A threonine on a surface loop of the head decoration protein, our target, meets three side chains of the starting nanobody at once: a phenylalanine, a leucine and an aspartate.

Target: MANVFGTGLEVLHNLDYDAISITVDASTAGTVTENGRKILKAGTILKGVDGSIFNDRDQLATQTTGASGDVDGILLSDIDLTDGNATAALVYRGTVRADRLPAGNAPANVQTKLKHIQFVNGI

Starting nanobody: EVQLVESGGGLVQPGGSLTLSCAASGFTSIPWFMAWYRQAPGKKRELVAGILGSGAADYMDSVKGRFTISRDNAKNSVYLQMNSLRAEDTAVYYCAAEYPTGGEVEKYWGQGTLVTVSS

Predicted complex (target, then binder):
Amino acid sequence: MANVFGTGLEVLHNLDYDAISITVDASTAGTVTENGRKILKAGTILKGVDGSIFNDRDQLATQTTGASGDVDGILLSDIDLTDGNATAALVYRGTVRADRLPAGNAPANVQTKLKHIQFVNGI
Amino acid sequence: EVQLVESGGGLVQPGGSLTLSCAASGFTSIPWFMAWYRQAPGKKRELVAGILGSGAADYMDSVKGRFTISRDNAKNSVYLQMNSLRAEDTAVYYCAAEYPTGGEVEKYWGQGTLVTVSS
């Protein structure tokens, strides 16, 4: 069946991926306002607030550019943070359309650190 | 021709402040990622702070709370406000910008500006 546009599935090249459930910190940088709501867009690069989420999955996740240490994965779908922290899926393995990500969400250092994600363009 | 030109480096005492600037020219659109790196003598270049076109940013742990990266997309410029400087911040600071091209990311570097923190 056709993909649902406007969801996180537009950032994936296909449905062959692995993800984990995490909770995103409502104070994260990188949110945008859409219809009065505080939204974190699919394709946002994530880490744990206190290091890698894979060392402590109960910690909150937050946006990163790769400067603050480990890079853990990619937000699968848009989430609404207006009313506080929100549960989300973090993709840690798969094929991602880098040209479909929010602008700049796949810096070279991030792509190097996300060893189980292949970034593709223009396919 | 794409060029990145850093300025604002210099000699400062511990606890002091500096503002680094980087002017980008030759780009047809804003870079999707801009960053400051630094390299101390005998060490490898390390990412200090990064900022996306949206303004979302983060920092290496040792500078968080002391350094602030910002960008002015109308001027194609990126800035690094450095406060509470320490001797270990001494390095050549490089501006970097990234664009996607085809299936790859193109990365551009400035010439660097020296920051020396010494009493």

All structures and binding outcomes here are computed, not measured. Numbering runs sequentially along each chain and follows no antibody scheme. Every change is made to the nanobody's best version so far, called the template.

Nanobody L52 rests on target T65 and P107, and A56 on target A29. Does L52T with A56V raise, lower or preserve binding?

Result: It sharply lowers predicted binding, leaving no reliable bound structure. Lost hydrophobic contact at 52 or crowding at 56 could be responsible.

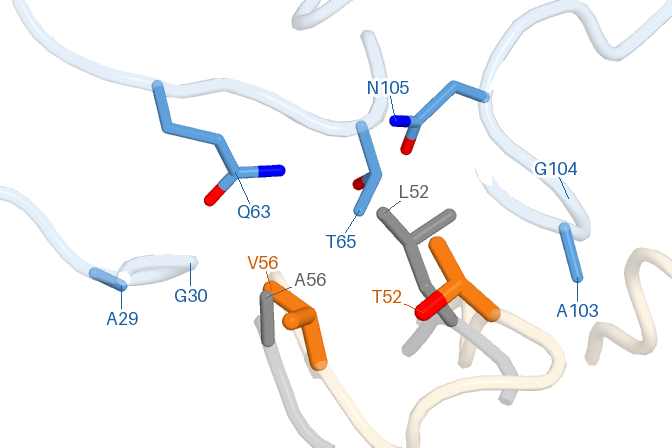
L52T and A56V near target A29 and T65, with old side chains gray, new ones orange and target residues blue. Throughout, dashed lines are the polar contacts of just the one model drawn; the text counts only contacts that most of the models share.

D58 hydrogen-bonds to target T64, T65 and S68. Should D58R, with A56S beside target A29, go into affinity maturation?

Result: No; modelled binding collapses. Arginine is probably too long, and of the wrong charge, to reproduce aspartate's bonds, though serine may contribute.

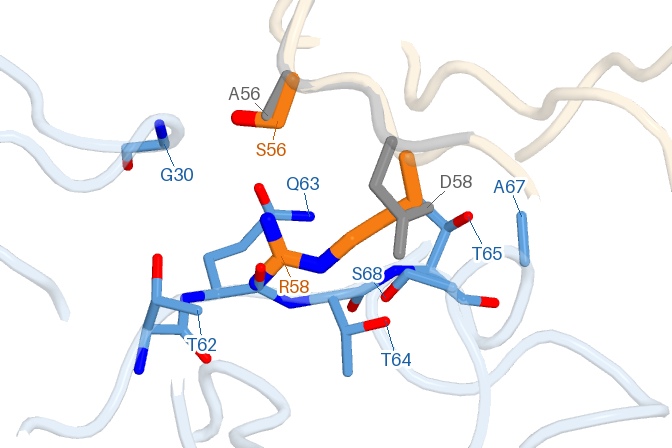
D58R and A56S, overlaid near target T64, T65 and S68.

G103 bonds through its backbone to target N121, while L52 lies against target T65 and P107. Does binding get worse or better with L52W and G103N?

Result: Much worse, the prediction says, with no convincing complex. Either larger side chain may lack room.

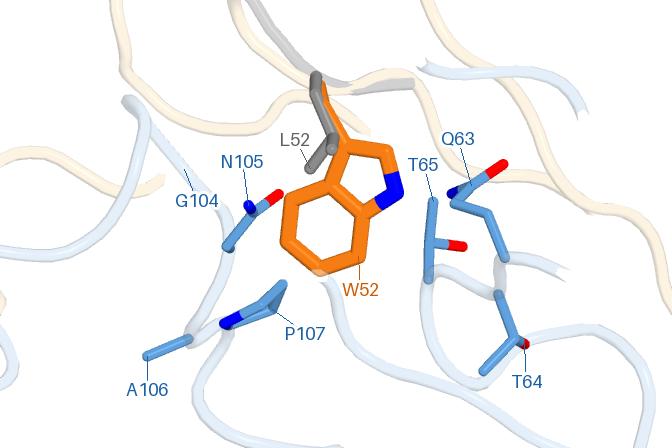
L52W, overlaid near target T65 and P107.

D58T alters the partner of target T64, T65 and S68, and E98Y replaces a glutamate bonded to target A108's backbone. This variant and the template bind about equally: true or false?

Result: False; predicted binding is far weaker. Losing both carboxylates plausibly loosens two separate anchors.

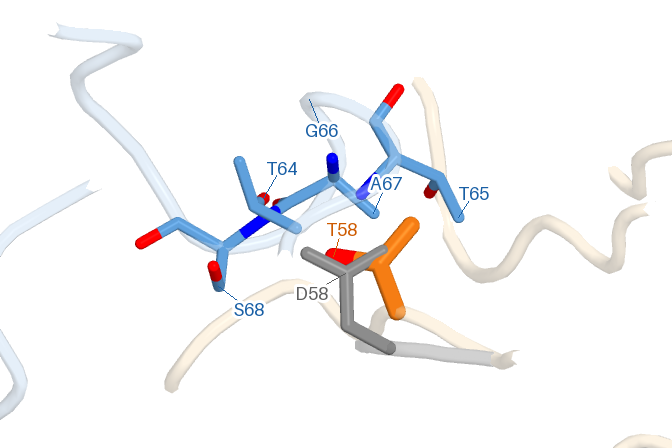
D58T, overlaid near target T64, T65 and S68.

A56 touches target A29, whereas E106 has no stable partner. Would you expect A56L with E106F to destabilise the complex?

Result: Yes, severely, in the model. No dependable structure shows why, but leucine may crowd the interface.

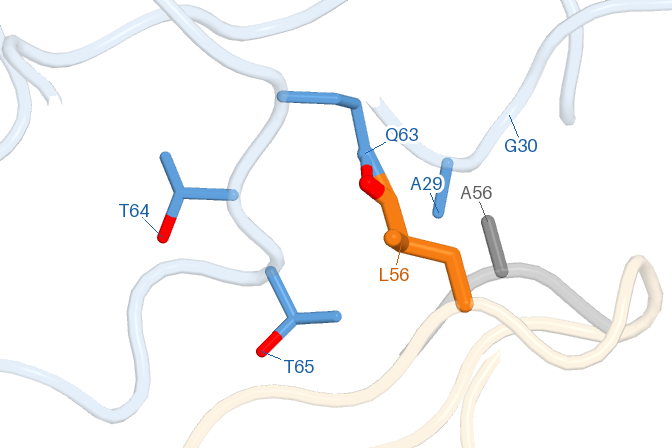
A56L near target A29, G30 and Q63.

L52 contacts target T65 and P107, and G53 grazes target A103. Does L52F with G53R raise, lower or preserve binding?

Result: It raises predicted binding and becomes the template. F52 keeps both contacts and adds target A103, L47 reaches target N109, and R53 finds no steady partner. Broader packing may help, but neither change is tested alone.

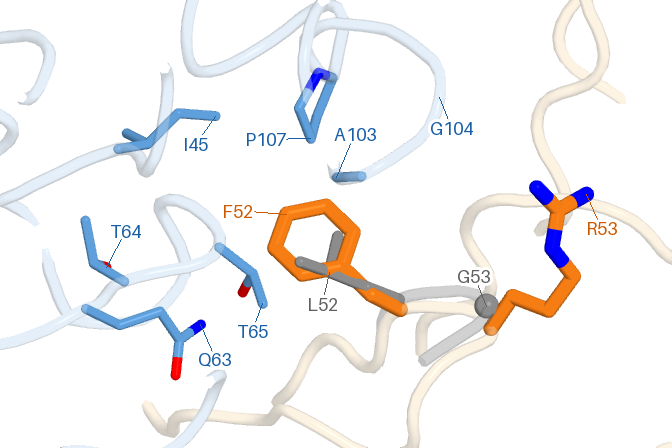
L52F and G53R near target T65, A103 and P107.

W32 now covers target G104 through P107, and D58 still bonds to target T64, T65 and S68. Should W32H and D58W go forward?

Result: No; they badly undermine modelled binding. Bulky tryptophan probably cannot replace aspartate among those hydroxyl groups.

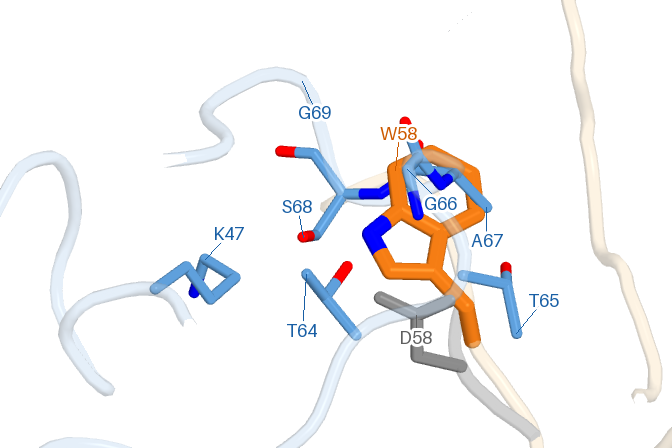
D58W, overlaid near target T64, T65 and S68.

W32S shrinks that same tryptophan, and V105P replaces a valine that brushes target N105, A106 and Q111. Is binding worse or better?

Result: Better, by prediction, and this becomes the template. S32 only skims target A103 and N105, while P105 settles against target A108. Proline may stiffen the CDR3 loop helpfully, and tryptophan's broad contact appears dispensable here.

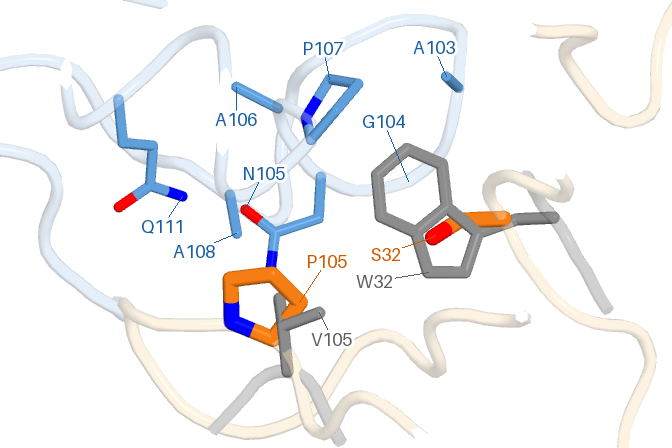
W32S and V105P near target N105, A106 and A108.

G50 sits lightly against target T65 and A67, and R53 now bonds to target A103's backbone. G50R with R53A leaves binding about equal: true or false?

Result: False; computed binding is far worse, with no credible placement. Arginine may not fit at 50, and alanine cannot supply R53's bond.

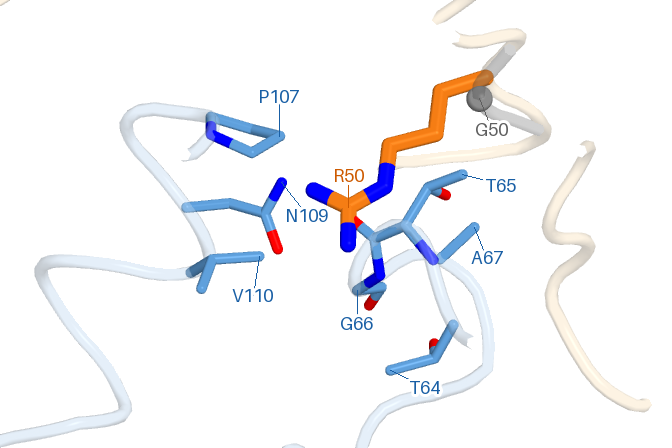
G50R, overlaid near target T65 and A67.

F52 meets target T65, A103 and P107, and A56 meets target A29. Would F52L with A56G destabilise the complex?

Result: No, it is predicted to stabilise it, and both changes enter the template. L52 retains those partners, and G56 just brushes target G30, Q63 and T65. R53 and S54 gain packing against target A103, and S54 against target P102, suggesting that smaller side chains let CDR2 settle closer.

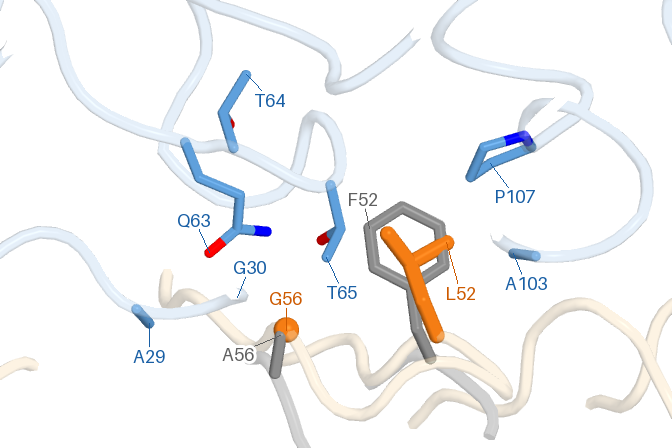
F52L and A56G near target A29, T65 and P107.

G50 grazes target T65 and A67, and G103's backbone now bonds to target N105 and Q111. Does G50S with G103N raise, lower or preserve binding?

Result: It lowers predicted binding. S50 bonds to target T65, and N103 to target Q111 and F119. However, F33 shifts from target T65 to A67, and D58 loses its contact with target A67 and its bond to target S68's backbone. The new bonds apparently fail to repay that disturbance.

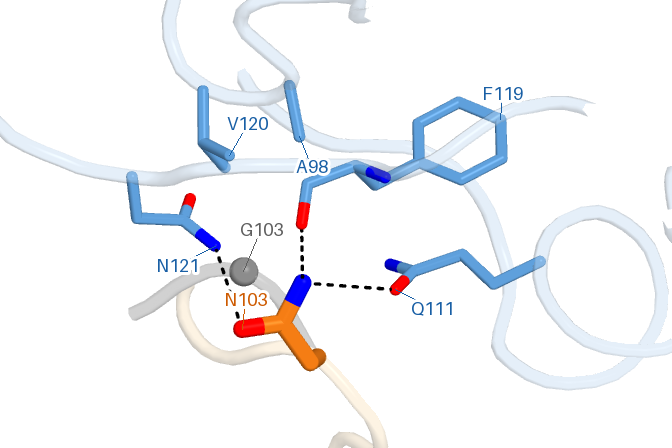
G103N near target Q111 and F119.

S54 lies against target P102 and A103, and P105 against target N105 and A108. Do S54T and P105N belong in affinity maturation?

Result: Optional; modelled binding seems unaffected, so the template stays. T54 keeps both contacts. The new asparagine retains target A108 and bonds to target N105, perhaps offsetting the backbone bonds that G103 loses.

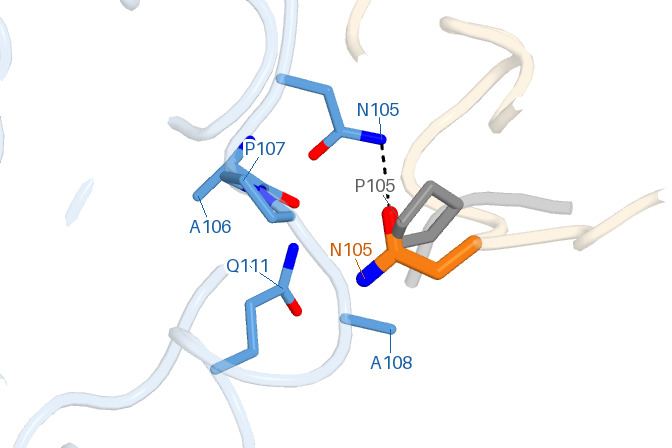
P105N near target N105 and A108.

G56 skims target G30, Q63 and T65, while P105 rests on target N105 and A108. Does binding worsen or improve with G56L and P105L?

Result: It worsens greatly in the prediction. L56 presses on target A29 and Q63 through T65, and L105 keeps proline's partners. Yet S54 loses its packing and G103 its bond to target N105, so the added bulk may displace neighbours.

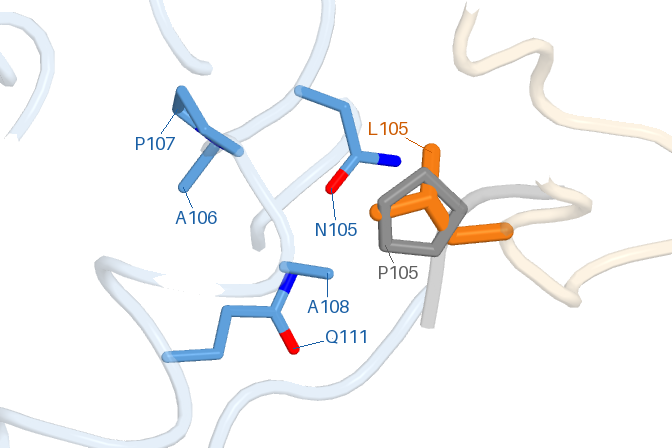
P105L near target N105 and A108.

G56S replaces the same glycine, and E98F a glutamate touching target P107 and bonded to target A108's backbone. Binding stays about equal: true or false?

Result: False; predicted binding falls steeply, and no trustworthy complex emerges. Phenylalanine cannot make glutamate's bond, and serine may crowd position 56.

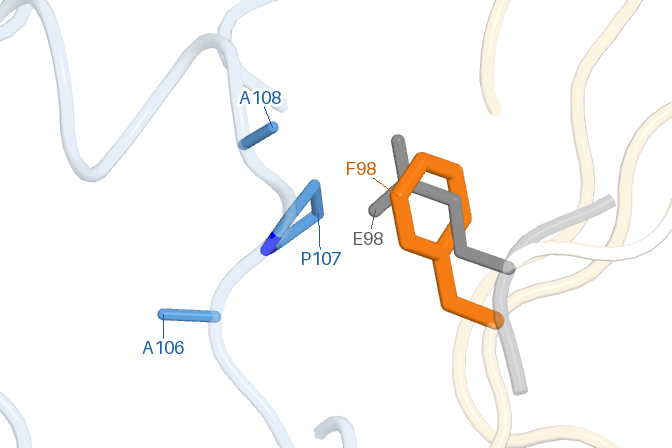
E98F near target P107 and A108.

A57 grazes target A29, Q63 and T65, and Y59 pairs backbone to backbone with target S68. Would you expect A57E with Y59Q to destabilise the complex?

Result: No, computed stability stays about the same, and the template is kept. E57's backbone bonds to target Q63, possibly balancing lost backbone bonds from position 59 to target S68 and from M60 to target A67.

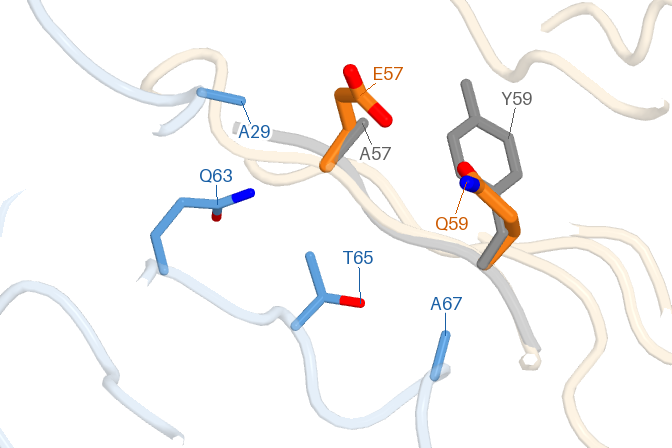
A57E and Y59Q near target Q63 and A67.

G50 lies close to target T65 and A67, and P105 contacts target N105 and A108. Does G50N with P105A raise, lower or preserve binding?

Result: It drastically lowers predicted binding, leaving the placement uncertain. Crowding at 50 is plausible, as is a looser CDR3.

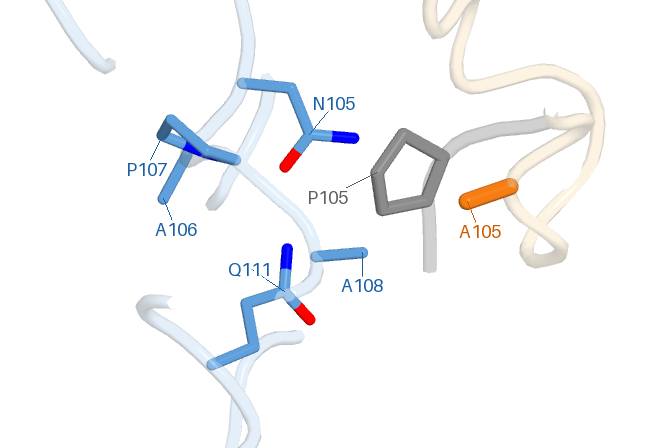
P105A, overlaid near target N105 and A108.

A57 has only glancing contact with target A29, Q63 and T65, and K107 has no consistent partner. Should A57T and K107S go forward?

Result: Optional; predicted binding holds level, and the template stands. T57's backbone bonds to target Q63 without evident benefit, and S107 remains unengaged.

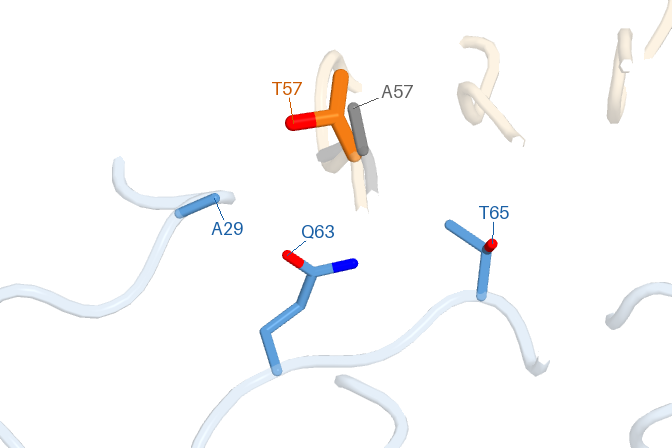
A57T near target A29, Q63 and T65.

F33 leans on target T65 and P107, and S54 on target P102 and A103. Is binding worse or better with F33Q and S54L?

Result: Worse, the model suggests. Q33 keeps only target P107, L54 keeps only target P102, and G103 loses its bond to target Q111. Thinner packing probably contributes.

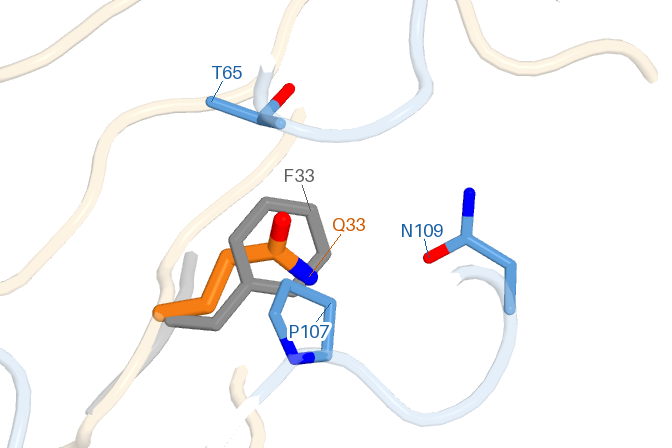
F33Q near target T65 and P107.

The best design carries W32S, G53R, A56G and V105P, with leucine restored at 52, and is predicted to bind far better than the start.

Final nanobody: EVQLVESGGGLVQPGGSLTLSCAASGFTSIPSFMAWYRQAPGKKRELVAGILRSGGADYMDSVKGRFTISRDNAKNSVYLQMNSLRAEDTAVYYCAAEYPTGGEPEKYWGQGTLVTVSS

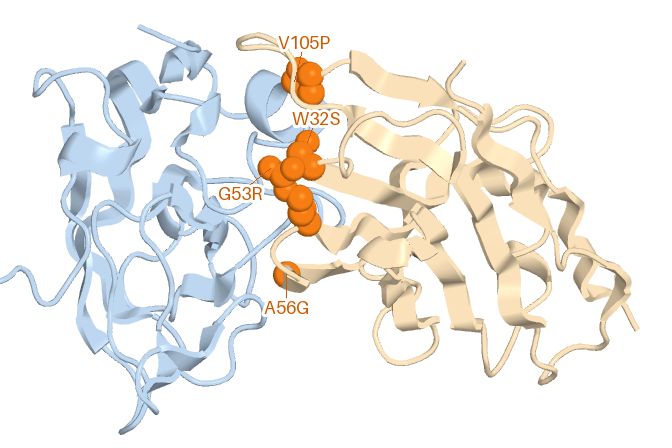
The final complex, with the target pale blue, the nanobody pale orange and side chains that differ from the start as orange spheres.

The predictions favor a binder that grips two target stretches, T64 to S68 and P102 to A108. Aspartate at nanobody 58 hydrogen-bonds to the first, supported by the backbones of 59 and 60. Hydrophobic F33 and leucine or phenylalanine at 52 bridge target T65 and P107. Along the second stretch, the favored residues are arginine at 53, serine or threonine at 54, glutamate at 98, glycine at 103, and proline or asparagine at 105. Nanobody positions 57, 59 and 107 appear tolerant.

Because the changes come in pairs, these preferences are inferences. Still, the predictions argue against replacing D58, putting an aromatic ring at 98, or enlarging the glycines at 50, 56 and 103, where new contacts can come at the expense of existing ones.